Shaping a nanobody against FK506-binding protein 2

A tryptophan on a helix was the most distinctive residue of this site on Kluyveromyces lactis FK506-binding protein 2, keeping company with aromatic and aliphatic side chains from the nearby strands and loops. The binder was a 124-residue nanobody. Every structure and binding outcome here was computed, not measured.

Target sequence: EKLTELVVGVTKEPVDCKIKASKGDVVSVHYTGKLRDSGEIFDSSYNRGVPIQFKLGYSQVISGWDQGILGMCIGEGRTLHIPSELGYGSRGAGSVIPPDADLIFETELVDIQREAVDDEL

Starting nanobody: QVQLQESGGGLVQPGSSLRLSCAASGFTFDLYAMHWVRQAPGKGPEWVSSINNNGDSTNYATSVKGRFSISRDNPSKTLYLQMNSLRPEDSAVYYCAAEFPLRKNVNFENPDYRGQGTQVTVSS

Numbering is sequential along each chain and follows no antibody scheme. At each step, "the parent" means the best design up to that point.

1. D30Q swapped an acid for an amide in CDR1. The starting design had no reliable placement on the target, so D30 had no known partners. Computationally, the binder carrying D30Q bound comparably to the parent. Its placement was uncertain too, and the replacement was dropped.

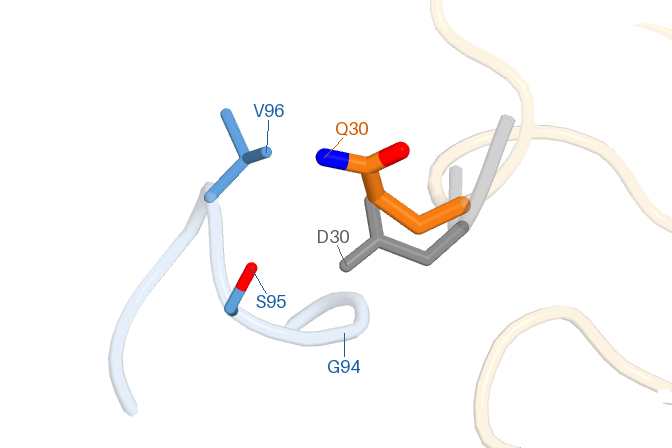
D30Q, with the old side chain in gray, the new one in orange, and target residues G94, S95 and V96 in blue. Dashes in these pictures mark polar contacts in a single prediction; the description keeps to bonds found in a majority of the models.

2. K104H put an imidazole ring in place of a CDR3 lysine with no assignable contacts. Grafting it onto the parent left the predicted grip on the target about the same. No clear binding mode emerged, and K104 stayed.

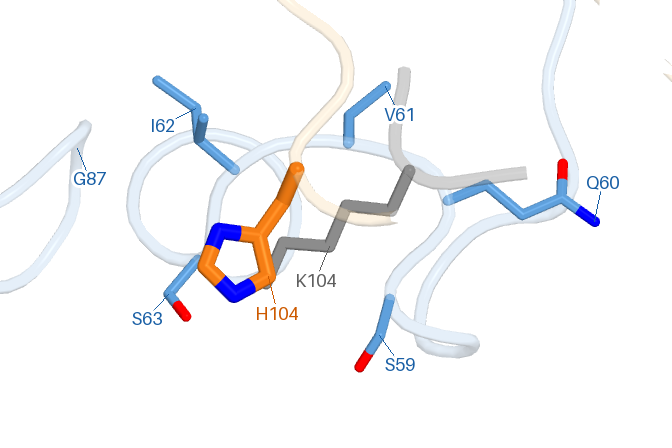
K104H beside target residues S59 to S63 and G87.

3. R103F traded a CDR3 arginine, its partners also unknown, for an aromatic ring. After R103F, the modelled affinity was essentially unchanged. The added hydrophobic surface did not settle the complex and was not kept.

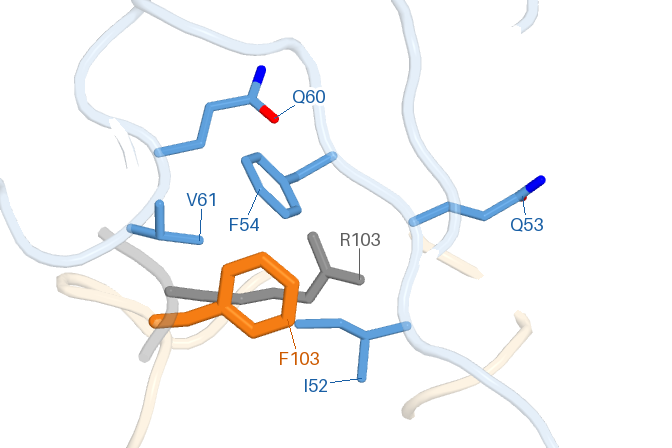
R103F with target residues I52, Q53, F54, Q60 and V61.

4. D30E and P101G lengthened the CDR1 acid and freed the CDR3 backbone, at positions with no defined contacts. According to the prediction, the pair made the binder no better or worse at holding the target. The orientation remained unresolved, and neither was retained.

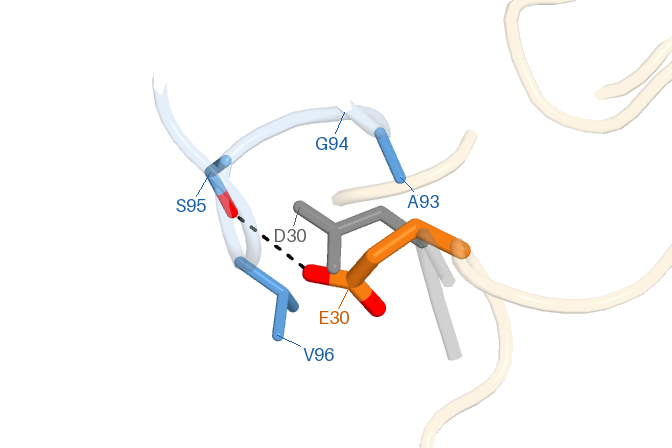
D30E near target residues A93 to V96.

5. N54W replaced a small polar CDR2 residue of uncertain surroundings with a large indole. Against the target, the N54W variant was predicted to perform better than the parent, and it took over that role. The nanobody now had a defined position, with W54 lying against the target loop R91, G92, A93 and G94. Glycine and alanine leave the backbone exposed, which probably offered a good resting place for a broad, flat ring.

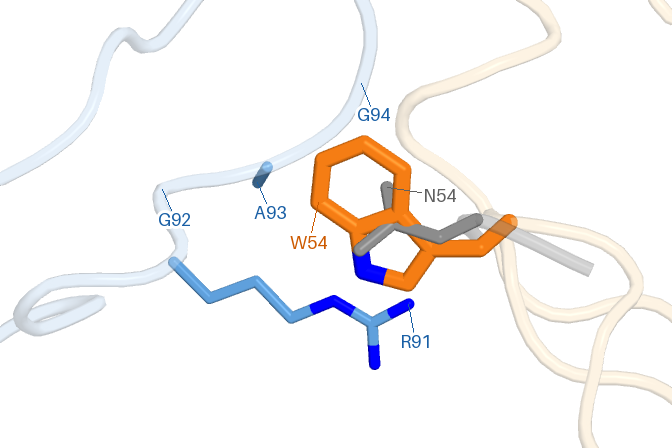
N54W with target residues R91 to G94.

6. D30E and W54N changed CDR1 and CDR2 together. D30 had touched target G94 and hydrogen-bonded to the backbone and side chain of S95, while W54 had covered target R91 to G94. Computationally, this binder compared unfavorably with the parent and was discarded. It no longer docked convincingly. Losing the indole was the likely cause, given step 5, although D30E may have contributed.

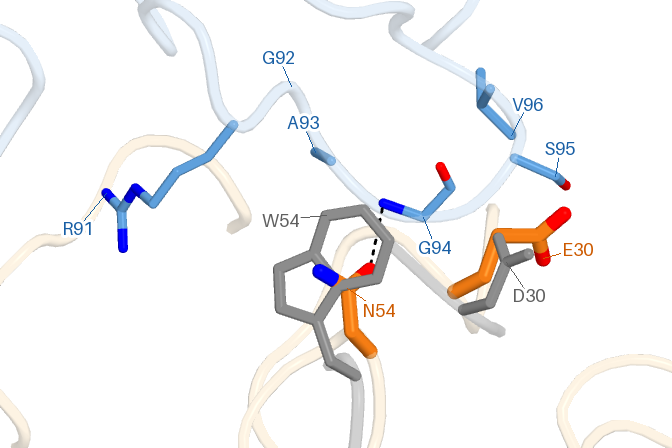
D30E and W54N along target residues R91 to V96.

7. L102I moved the branch point of a CDR3 side chain. L102 had sat among target Y31, I52, V61, I62, W65 and F105, its backbone hydrogen-bonded to that of I62. Grafting L102I onto the parent improved its predicted grip, and it was carried forward. I102 gave up target Y31 and I52, kept the rest, and added a backbone hydrogen bond to target Y88. Branching nearer the main chain may have steadied the loop in the hydrophobic pocket around the target's tryptophan, W65.

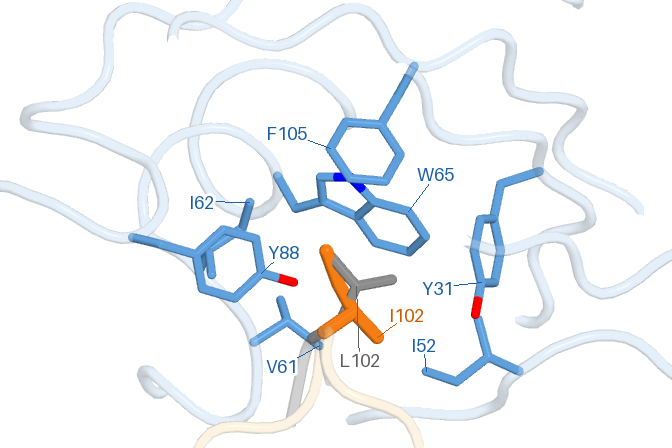
L102I among target residues Y31, I52, V61, I62, W65, Y88 and F105.

8. Y32H put a smaller ring in CDR1, where the tyrosine had only grazed target D43. After Y32H, the computed affinity was higher, and this became the parent. H32 made no lasting contact with the target, so the contacts did not explain the gain.

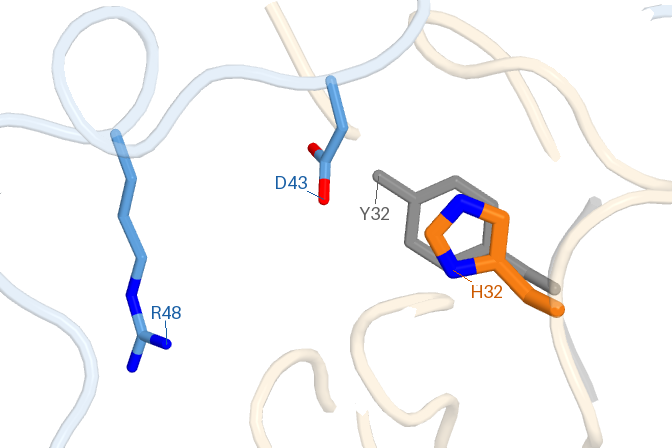
Y32H with target residues D43 and R48.

9. I102W enlarged the CDR3 residue that had nestled against target V61, I62, W65 and F105. According to the prediction, it made the binder far worse at holding the target, so I102 stayed. The complex lost its defined arrangement. A pocket that accepted leucine and isoleucine presumably could not fit an indole from this backbone position.

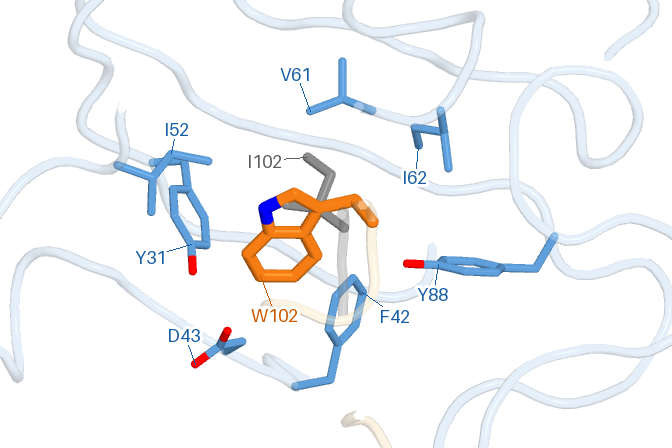
I102W with target residues including Y31, F42, V61, I62 and Y88.

10. D30E came with N105G in CDR3. D30 had engaged target G94 and S95, and N105 had rested on target Q60. Against the target, the modelled variant performed worse than the parent and was set aside. E30 still bonded to the side chain of target S95 but not its backbone, and G105 hardly reached Q60. Binder K104 shifted from target I62 to S59, and I102 lost its bond to target Y88. Either replacement could have been responsible.

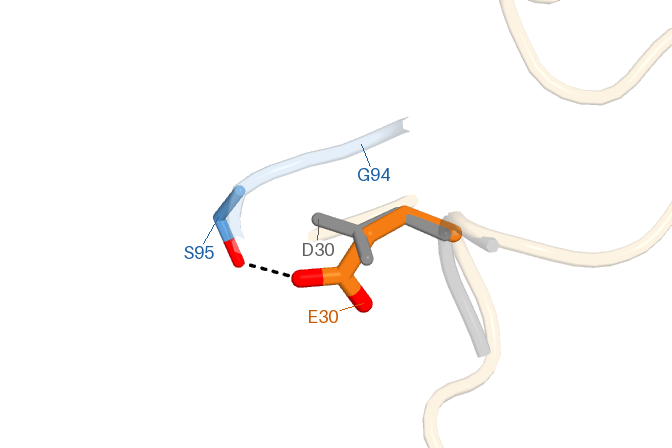
D30E beside target residues G94 and S95.

11. D30E and P101G were paired again, on the current parent. D30 had held target G94 and S95, while P101 had leaned on target D43 and bonded through its backbone to Y88. Computationally, the double variant bound far less favorably than the parent and was rejected. E30 touched target V96 and bonded to S95, but lost G94 and the S95 backbone. G101 kept only the Y88 bond. Binder V2 and T28 gained contacts, whereas L31 left target A93 and I97, and I102 lost its Y88 bond. A longer acid and a floppier CDR3 may together have shifted the binder in the site.

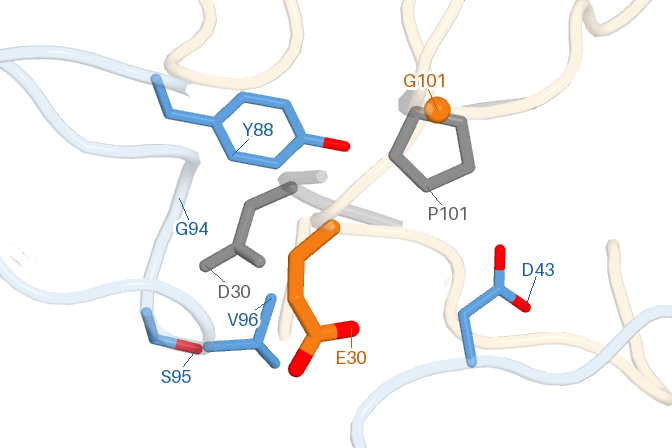
D30E and P101G with target residues D43, Y88 and G94 to V96.

12. S57D added an acid to CDR2 and E99S removed one from CDR3. Neither old residue had consistently touched the target. Grafting both onto the parent tightened its predicted grip, and both were kept. The new residues made no stable contact either. An effect on loop shape or charge distribution was possible, but neither replacement could be credited alone.

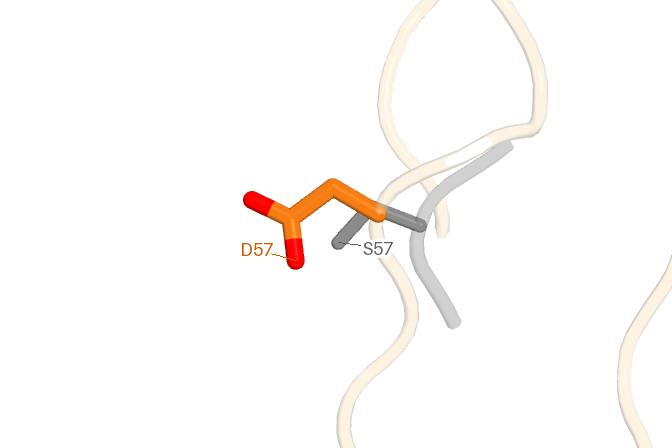
S57D, with no target residue near enough to be drawn.

13. I102Q and Y113D made CDR3 more polar. I102 had occupied the target's W65 pocket, and Y113 had lain against target R48. After these replacements, the expected affinity was far lower, and the parent stood. Yet Q102 hydrogen-bonded to target Y31, D113 formed a salt bridge with R48, and binder V2, T28 and H32 picked up contacts. Q102 also lost target V61 and F105. Burying an amide may have cost more in lost hydration than the new bonds repaid, though the share due to Y113D was unknown.

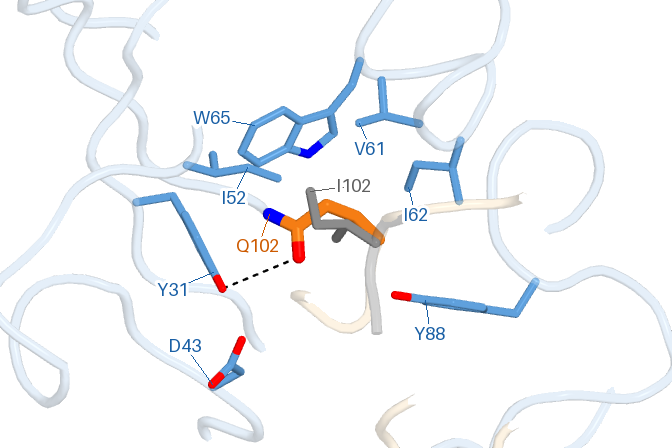
I102Q among target residues including Y31, I52, I62, W65 and Y88.

14. D30S shortened and neutralized the CDR1 residue that had touched target G94 and hydrogen-bonded to S95. According to the prediction, it made the binder much worse at holding the target, and D30 was retained. S30 merely brushed those residues, W54 slipped off target G94, and K104 picked up target S59. Serine probably lacked the reach and the carboxylate needed to engage the backbone and side chain of target S95 together.

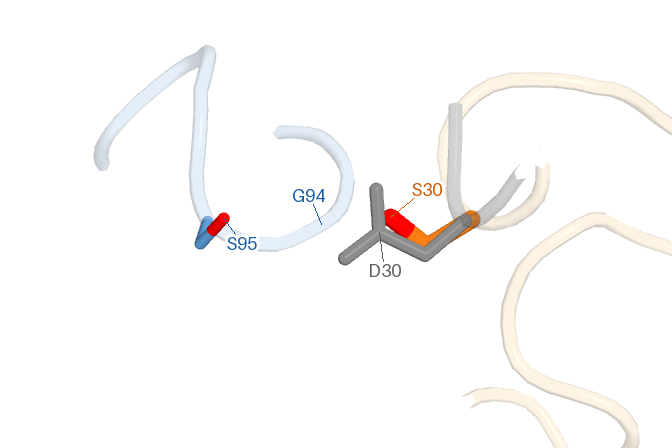
D30S next to target residues G94 and S95.

15. I102L and K104G both altered CDR3. I102 had filled the pocket, while K104 had stretched across target Q60, V61 and I62 and paired its backbone with that of Q60. Against the target, this variant was computed to perform far worse than the parent and was dropped. L102 regained target Y31 and I52, and N105 added contacts with target Y58 and S59, but G104 kept only the backbone bond. Leucine had already trailed isoleucine in step 7, and losing the packing of lysine's long chain plausibly deepened the deficit.

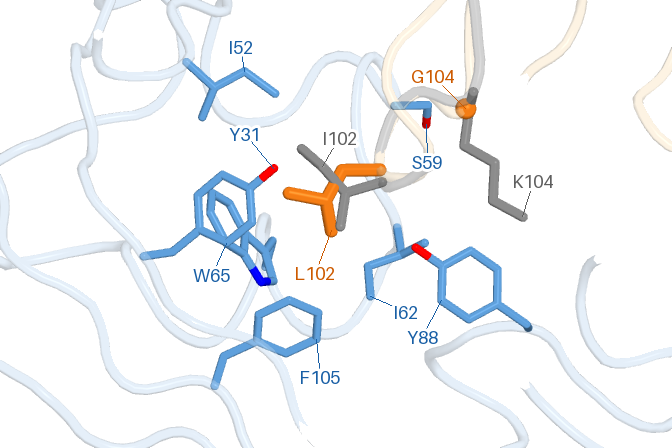
I102L and K104G with target residues including Y31, I52, S59, I62 and W65.

16. L31M in CDR1 was combined with N53Y in CDR2. L31 had fitted against target F42, A93, V96 and I97, and N53 had skimmed A93 and G94. Computationally, the binder carrying both bound on a level with the parent, which stayed. M31 lost target A93, where Y53 now rested. W54 moved from target G94 to G92, D30 lost G94, and Y113 lost R48. Gains and losses may simply have cancelled.

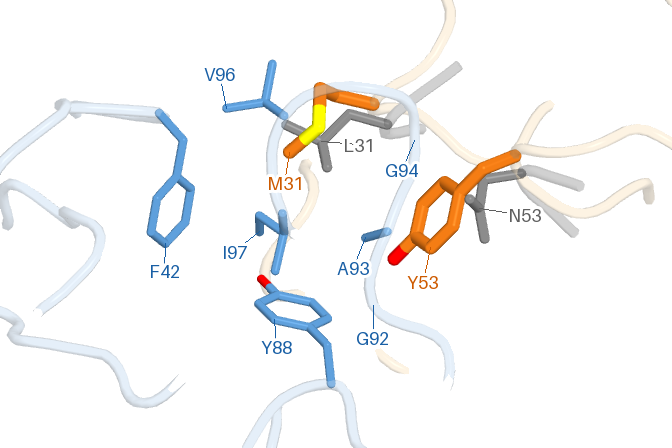
L31M and N53Y with target residues including F42, A93, G94, V96 and I97.

17. F100I replaced a CDR3 ring that had contacted target R48 and I52. Grafting it onto the parent loosened the modelled grip, so F100 remained. I100 touched target Y31 and I52, binder D112 formed a salt bridge and a backbone hydrogen bond with R48, and R103 came away from I52. The flat ring probably suited the surface beside the target's arginine in a way the new polar contacts could not replace.

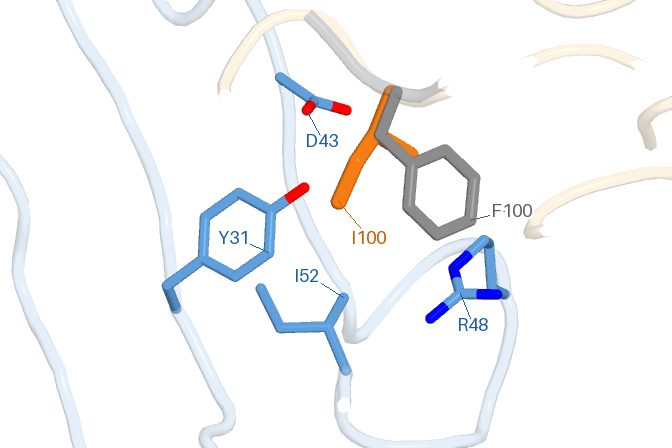
F100I with target residues Y31, D43, R48 and I52.

The best design overall came from step 12 and carried Y32H, N54W, S57D, E99S and L102I. It had a confidently modelled interface and was predicted to bind far better than the starting nanobody.

Final sequence: QVQLQESGGGLVQPGSSLRLSCAASGFTFDLHAMHWVRQAPGKGPEWVSSINNWGDDTNYATSVKGRFSISRDNPSKTLYLQMNSLRPEDSAVYYCAASFPIRKNVNFENPDYRGQGTQVTVSS

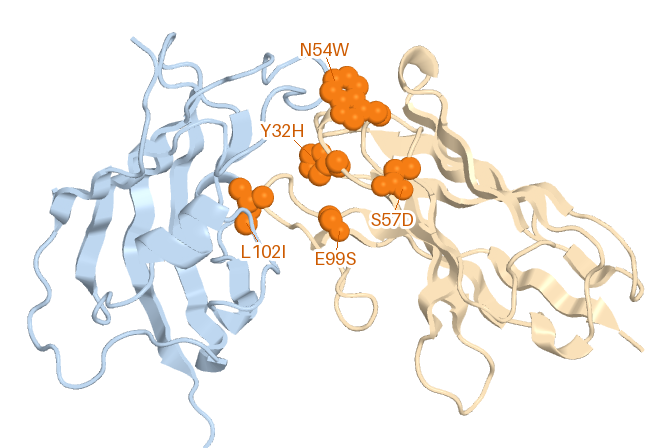
The whole final complex, with the target in pale blue, the binder in pale orange, and side chains that differ from the start as orange spheres.

At the target pocket formed by V61, I62, W65 and F105, the predictions favored a medium-sized aliphatic residue at binder position 102, with isoleucine ahead of leucine. Around it they preferred an aromatic ring at 100, against target R48 and I52. The best design also kept P101 on target D43, K104 across Q60 to I62, and Y113 on R48, although in a docked binder these were changed only in pairs.

Along the target's R91 to I97 loop, the predictions favored tryptophan at binder position 54 and aspartate at 30 for hydrogen bonding to S95. Binder L31 supplied hydrophobic packing there, and D56 made a salt bridge with target R91. H32 and the D57/S99 pair were favored without any steady contact.

The predictions argued against tryptophan at 102, serine at 30 and isoleucine at 100. With less certainty, because they came in combinations, they also disfavored glutamine at 102, aspartate at 113, glutamate at 30 and glycine at 101, 104 or 105. On this target, they tended to value well-fitted packing above newly added hydrogen bonds or salt bridges.